# Substitutions in a minibinder against a GNAT family N-acetyltransferase

A glutamate projects from a helix of the target, a GNAT family N-acetyltransferase, to meet both charged and nonpolar side chains of the starting minibinder. Around it, further glutamates lie among hydrophobic residues.

Target sequence: MTITIKPYQKLDKEAVLELSIQAWSPVFPKMEKGVPKFVYDNFYPQGWEKRQINDLTAVLNEESQFAWLAFLEEELVGWIHIRLHPEDKMGEIYILAVAPRYQRQGIGKALMTYACDQIKQKGMEMVMVETGGDLGHAPARKTYENFGFEQWPVARYFKKL

Starting binder, 92 residues: SDALRKAIMATPAFQRWNKKYAPLLARQVAIMDDPGASISSAEAKSIAEEYAKLRQELRAIFKDLGGEPVDAIIQLVRITNYLEAEYREANQ

Here is the predicted structure of the unmutated complex.
Amino acid sequence: MTITIKPYQKLDKEAVLELSIQAWSPVFPKMEKGVPKFVYDNFYPQGWEKRQINDLTAVLNEESQFAWLAFLEEELVGWIHIRLHPEDKMGEIYILAVAPRYQRQGIGKALMTYACDQIKQKGMEMVMVETGGDLGHAPARKTYENFGFEQWPVARYFKKL
Amino acid sequence: SDALRKAIMATPAFQRWNKKYAPLLARQVAIMDDPGASISSAEAKSIAEEYAKLRQELRAIFKDLGGEPVDAIIQLVRITNYLEAEYREANQ
């Protein structure tokens, strides 16, 4: 099977949003169980899907030049979005989503390889990605570690007032 | 919410849509569950085109019920996830 990577186009928006919600449907319910309830309720008062669609819509409208799509034949199977932090000579993989039907078939690796090449061509010297430490994000952590990312361990704490 | 998903699924328009979607779902699950699966480029293209058409039809059903575009995206994903889960349970 041949993976084709193409720049995001505005007409792709709905398909990208659907794919992202599909890809994150296993993640957010597990993440909800792994974080304090008051934190989750404050971040997702209308549900995680609506929050994610709103956030992604803003990114796709404002930063479309940093988004690429992966296809198998004519089927959209994944996408990636980057950001640049030239002050640190650092690129960022801001979003990576792969359709659940096509996970573990090298699509994530192909997208990350493409993104790293783009980031390097723009003069960056390293690439960063953030993911959660909860159970829902365990597959993402493994994906990044297998790709060669080295962890900067951090902790995020919340207190209810 | 599940209430909106259930309301959509009760409509005659949805029942007609699902008669078209059910065979596609079966084809997709069979491909996903065979780690050595090899399908032709023509079959892969046919599946992708049929799914895209059915996705647009379901959105139209939701729009005719007065749904907002963001909710249509959410419900499309929830409905297709629900149908896949039901299919897999029935075929264990």

All structures and binding effects described here are computed rather than measured. Each mutant is compared with its parent, the best design so far. Substitutions are always in the binder.

## Gln32 and Met76

The first mutant has glutamine in place of Met32, which rests against target Arg101, and methionine in place of Leu76, which meets target Glu18. Predicted affinity is essentially unchanged, and the parent stays. Both new residues keep those contacts, which may explain the tolerance.

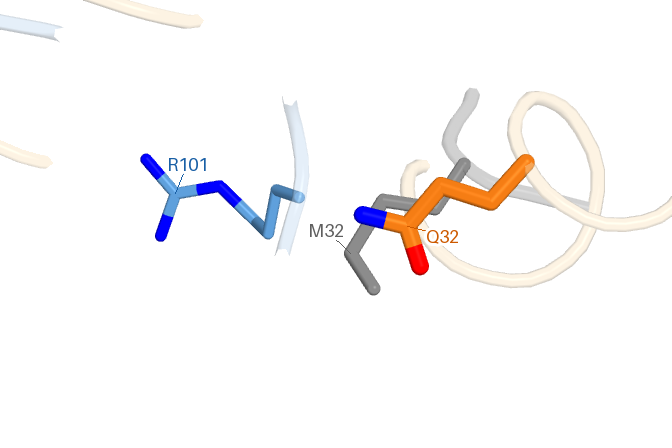
Glutamine in place of Met32 near target Arg101, with old side chains gray, new ones orange and target residues blue in all close-ups. Each close-up shows one of several predicted models, with close polar atoms joined by dashes; the text follows the consensus of the predictions, so the two can differ.

## Met48 and Met78

Methionine stands in place of both Ala48, which touches target Glu75, and Arg78, which forms a salt bridge with target Glu49. Predicted affinity is lower. Met48 still meets Glu75, but Met78 has no stable partner, the binder shifts, and its Arg59 loses a bridge to target Glu18. Lost charge pairing is a plausible cause.

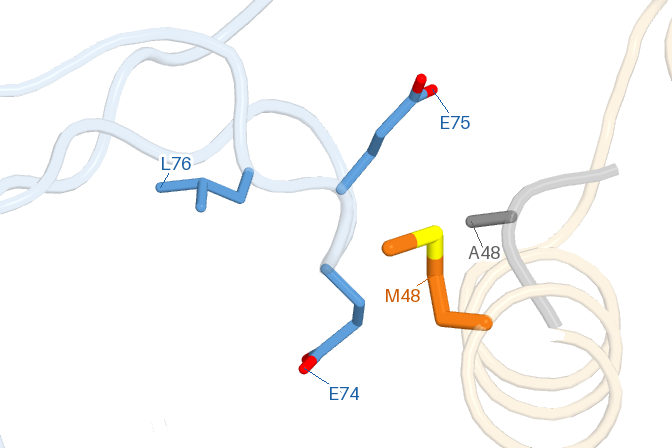
Methionine in place of Ala48, with target Glu74, Glu75 and Leu76.

## Tyr71 and Lys74

This mutant carries tyrosine in place of Asp71, which pairs with target Lys50, and lysine in place of Ile74, which lies against target Glu49, Lys50 and Ile53. Predicted affinity is far lower. No reliable binding arrangement emerges, so contacts cannot explain the result.

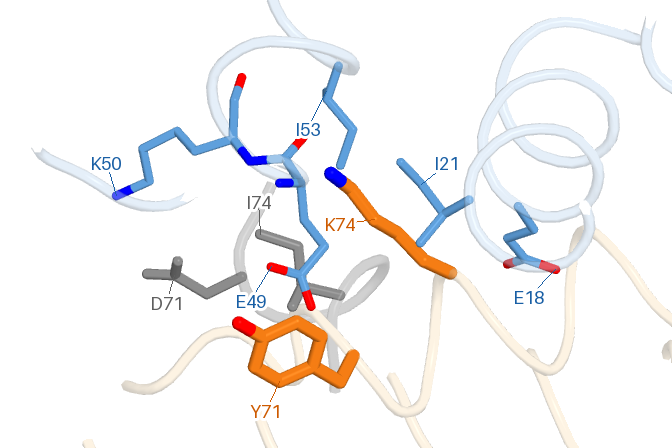
Tyrosine in place of Asp71 and lysine in place of Ile74, overlaid on the parent's pose near target Glu49, Lys50 and Ile53.

## His59 and Phe76

Histidine in place of Arg59 accompanies phenylalanine in place of Leu76. The arginine bridges to target Glu14 and Glu18, and the leucine touches Glu18. Predicted affinity is higher, making this the parent. His59 hydrogen-bonds to Glu18, Phe76 lies against it, and binder Arg55 gains a bridge to Glu14. Either substitution could be responsible.

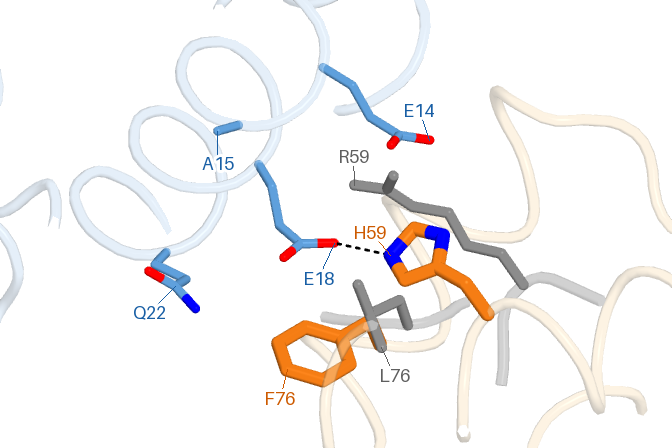
Histidine in place of Arg59 and phenylalanine in place of Leu76, near target Glu14 and Glu18.

## Arg35 and Asn77

Here arginine is in place of Pro35, which grazes target Arg104, and asparagine in place of Val77, which contacts target Ile21 and Gln22. The mutant has lower predicted affinity. Asn77 keeps those contacts and hydrogen-bonds to target Ser25, while Arg35 approaches Arg104. Charge repulsion, or a polar amide against Ile21, may outweigh the new bond.

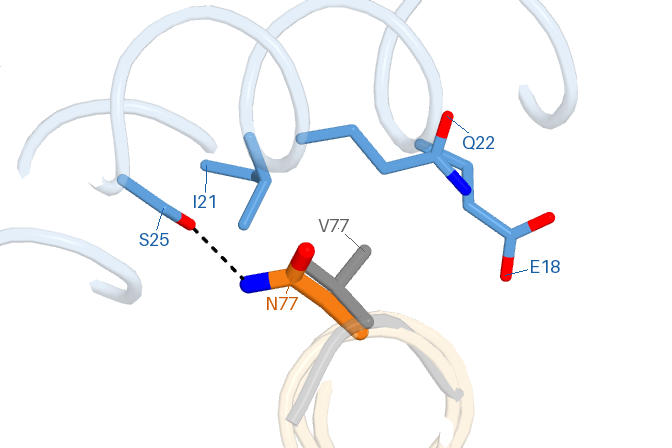
Asparagine in place of Val77, with target Ile21, Gln22 and Ser25.

## Arg49 and Val52

The third helix receives arginine in place of Glu49, which sits near target Glu74, and valine in place of Ala52, which has no lasting contact. Predicted affinity is far higher, and both are carried forward. Arg49 forms a salt bridge with target Glu73, Val52 lies against target Glu74 and Glu75, and binder Ile39 reaches target Tyr102 and Gln105. Turning repulsion into attraction and filling a gap may both contribute.

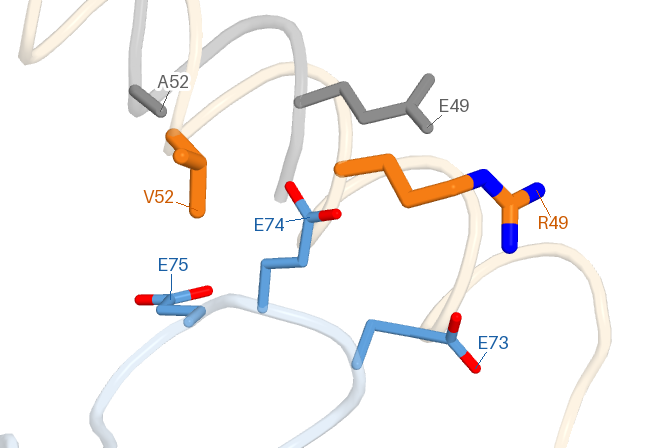
Arginine in place of Glu49 and valine in place of Ala52, facing target Glu73, Glu74 and Glu75.

## Glu32 and Thr76

Glutamate in place of Met32 and threonine in place of Phe76 alter the neighbors of target Arg101 and Glu18, respectively. The result is far lower predicted affinity. Although Glu32 bridges to Arg101, the binder moves and its Ile39 leaves target Tyr102 and Gln105. Threonine still touches Glu18 but may be too small to substitute for the ring.

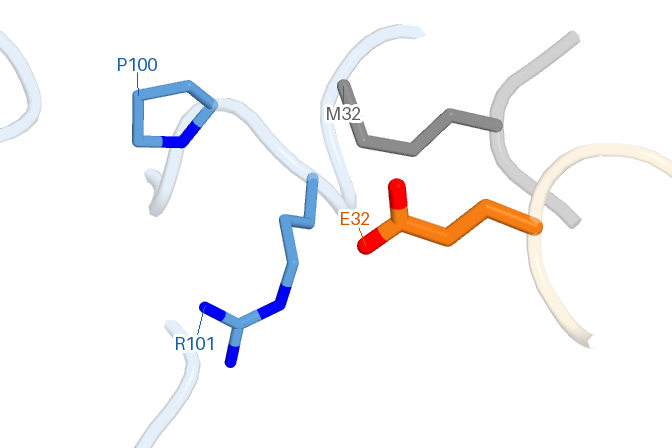
Glutamate in place of Met32, with target Pro100 and Arg101.

## Phe18 and Ser48

This mutant has phenylalanine in place of Asn18, which lacks a stable target partner, and serine in place of Ala48, which touches target Leu72 and Glu73. Predicted affinity barely moves, and neither is kept. Phe18 remains unengaged, while Ser48 hydrogen-bonds to target Glu75, perhaps offsetting lost packing.

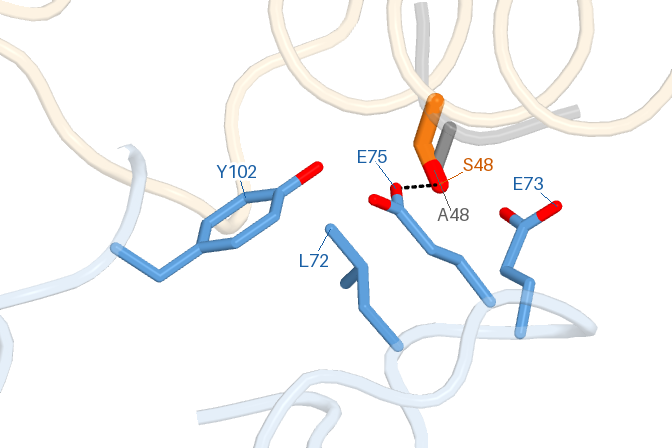
Serine in place of Ala48, with target Leu72, Glu73 and Glu75.

## Tyr52 and Glu76

Tyrosine appears in place of Val52, which contacts target Glu74 and Glu75, and glutamate in place of Phe76, beside target Glu18. Predicted affinity is much lower. In a shifted complex, Tyr52 finds no steady partner and Glu76 brings negative charge against Glu18. Poor fit and repulsion are both plausible.

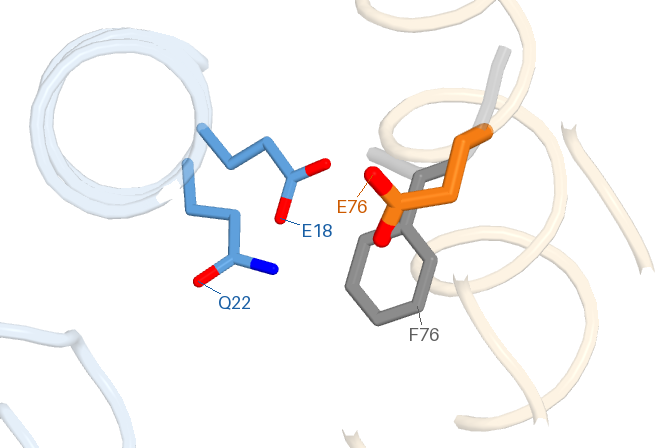
Glutamate in place of Phe76, with target Glu18 and Gln22.

## Tyr32 and His49

Tyrosine in place of Met32, the neighbor of target Arg101, comes with histidine in place of Arg49, the partner of target Glu73. The pair gives far lower predicted affinity. Tyr32 hydrogen-bonds to Arg101, but His49 only brushes target Glu74 and the binder shifts. Mostly neutral histidine probably cannot replace the salt bridge, though tyrosine's bulk may also matter.

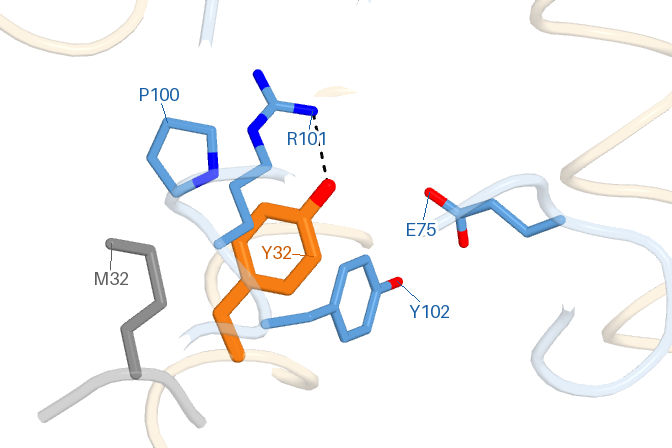
Tyrosine in place of Met32, with target Arg101 and Tyr102.

## Phe73 and Tyr76

The fourth helix takes phenylalanine in place of Ile73, which meets target Leu17, Glu18 and Ile53, and tyrosine in place of Phe76, also against Glu18. Predicted affinity is far lower. Both rings touch Glu18, but Phe73 trades Leu17 and Ile53 for target Glu14, suggesting a poor fit to the hydrophobic patch. The tyrosine's effect cannot be separated.

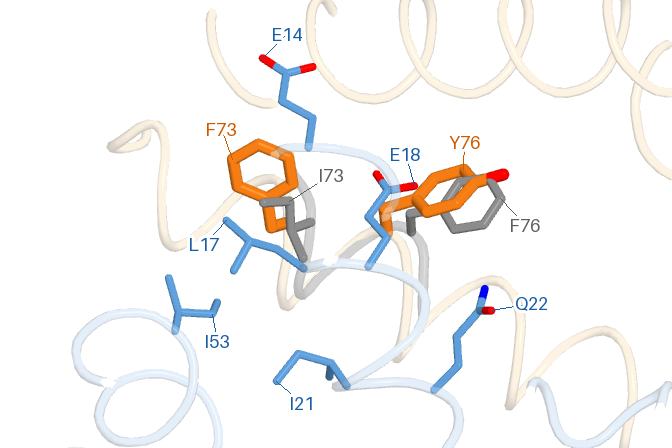
Phenylalanine in place of Ile73 and tyrosine in place of Phe76, with target Glu14, Leu17, Glu18 and Ile53.

## Val73 and Lys81

Valine in place of Ile73, on that same patch, joins lysine in place of Asn81, which hydrogen-bonds to target Ser25. Lower predicted affinity follows. Val73 keeps isoleucine's partners, whereas Lys81 scarcely reaches Ser25. The lost bond or valine's smaller surface could account for this.

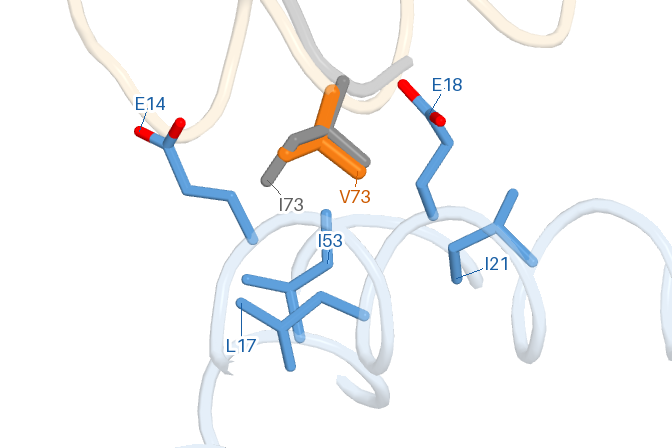
Valine in place of Ile73, with target Leu17, Glu18 and Ile53.

## Val39 and Ser48

Valine stands in place of Ile39, a loop residue among target Ile3, Tyr102, Gln105 and Ile107, and serine in place of Ala48, beside target Leu72 and Glu73. Predicted affinity is similar, so the parent remains. Val39 loses Ile107 but makes a backbone hydrogen bond to Gln105, and Ser48 bonds to target Glu75. Gains and losses seem to balance.

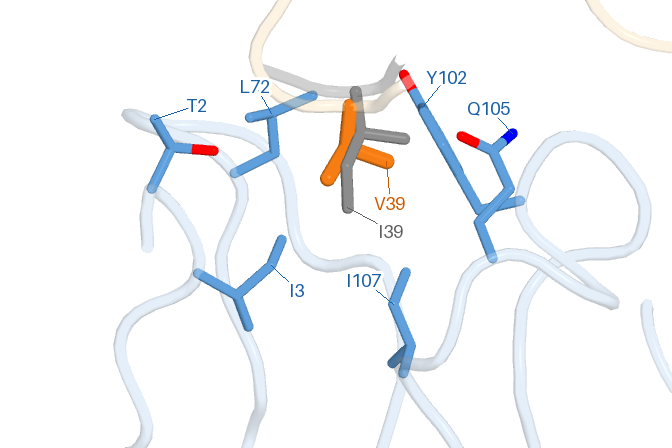
Valine in place of Ile39, with target Ile3, Tyr102, Gln105 and Ile107.

## Thr38 and Ala52

This mutant has threonine in place of Ser38, which skims target Gln105, and alanine in place of Val52, which meets target Glu74 and Glu75. Its predicted affinity is far lower. Neither new residue holds a contact, and binder Ile39 loses target Tyr102 and Gln105. Valine probably helps seat the binder, although Thr38 may contribute to the loss.

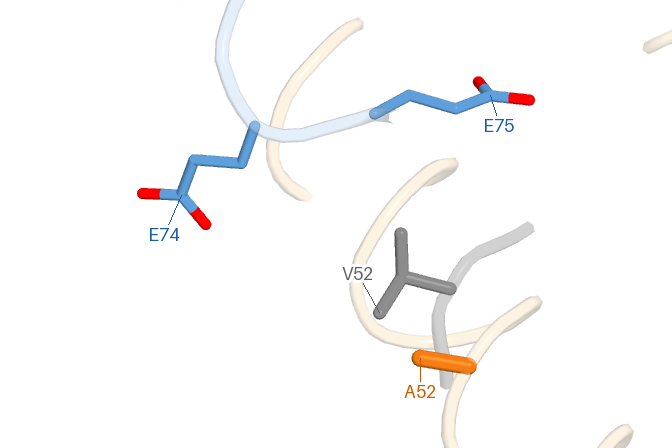
Alanine in place of Val52, with target Glu74 and Glu75.

## His40 and Asp74

Histidine in place of Ser40, which lightly touches target Thr2, accompanies aspartate in place of Ile74, which rests on target Glu49 and Ile53. Predicted affinity is much lower. His40 lies against Thr2, while Asp74 sits near the like-charged Glu49, which loses its bridge to binder Arg78. Repulsion and lost hydrophobic contact are likely causes.

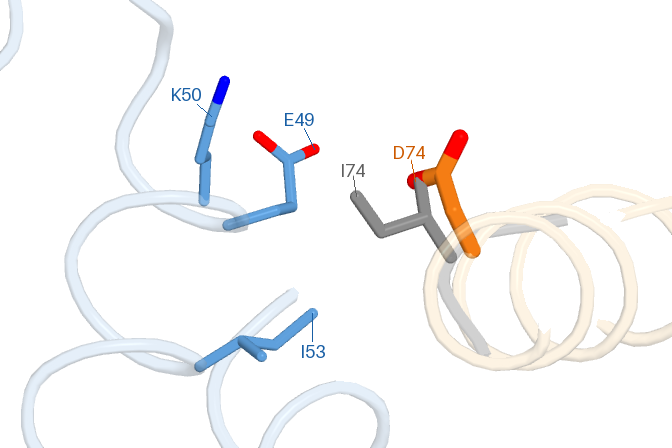
Aspartate in place of Ile74, with target Glu49, Lys50 and Ile53.

## Gln40 and His78

Glutamine is in place of Ser40, near target Thr2, and histidine in place of Arg78, which bridges to target Glu49. Predicted affinity holds about level, and the parent is retained. Gln40 meets target Met1, and His78 hydrogen-bonds to Glu49, suggesting that a polar contact can suffice there.

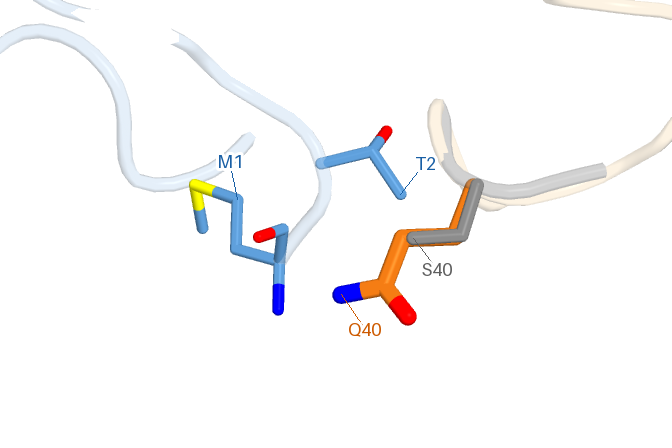
Glutamine in place of Ser40, with target Met1 and Thr2.

## Ser74 and Glu77

Serine in place of Ile74, against target Glu49 and Ile53, is combined with glutamate in place of Val77, against target Ile21 and Gln22. Predicted affinity is far lower. The binder cannot be placed with confidence, so lost hydrophobic packing is only a chemical inference.

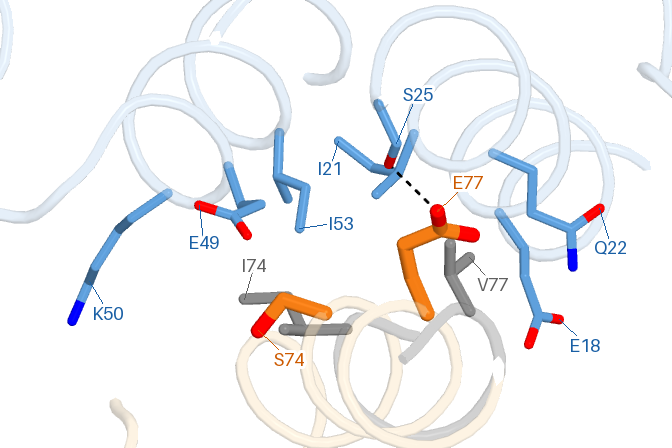
Serine in place of Ile74 and glutamate in place of Val77, with target Ile21, Gln22, Glu49 and Ile53.

## Met31 and Leu67

Methionine in place of Ile31 and leucine in place of Gly67 change positions without steady target contacts. Predicted affinity is higher, and both are kept. Met31 reaches target Tyr102, binder Ile39 adds target Thr2, and Leu67 remains unengaged. Methionine's reach may help, but an indirect effect of leucine is not excluded.

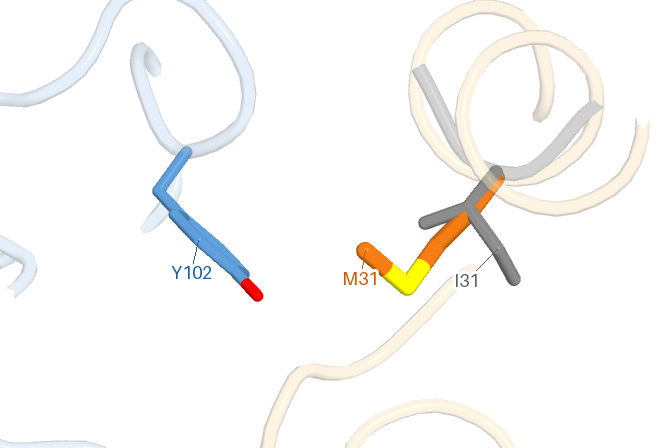
Methionine in place of Ile31, with target Tyr102.

## The combined substitutions

This last mutant is the best overall, with far higher predicted affinity than the start. It carries Met31, Arg49, Val52, His59, Leu67 and Phe76.

Final sequence: SDALRKAIMATPAFQRWNKKYAPLLARQVAMMDDPGASISSAEAKSIAREYVKLRQELHAIFKDLGLEPVDAIIQFVRITNYLEAEYREANQ

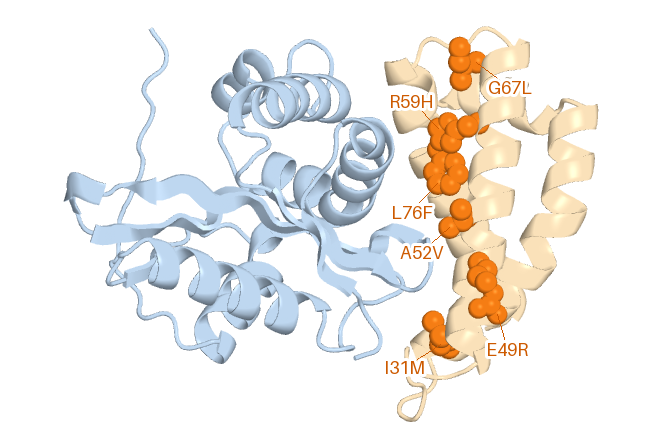
The final complex, with the target pale blue, the binder pale orange and side chains that differ from the start as orange spheres.

Because substitutions come in pairs, the preferences of single positions are inferred. On the binder's fourth helix, the predictions favor hydrophobic Ile73, Ile74 and Val77 over target Leu17, Ile21 and Ile53, with Phe76 against target Glu18. Hydrogen-bond donors flank them: arginine or histidine at 78, and asparagine at 81.

On the third helix, they favor positive Arg49 and medium-sized Val52 against target Glu73 to Glu75, a small residue at 48, and Arg55 and His59 toward target Glu18. Nonpolar Met31 and isoleucine or valine at 39 cover the region around target Tyr102.

The predictions disfavor acidic side chains beside the target's glutamates, polar residues at binder positions 74 and 77, and aromatic rings at 52 and 73. A new salt bridge or hydrogen bond does not appear to compensate when the binder shifts and its Ile39 loses contact with target Tyr102 and Gln105.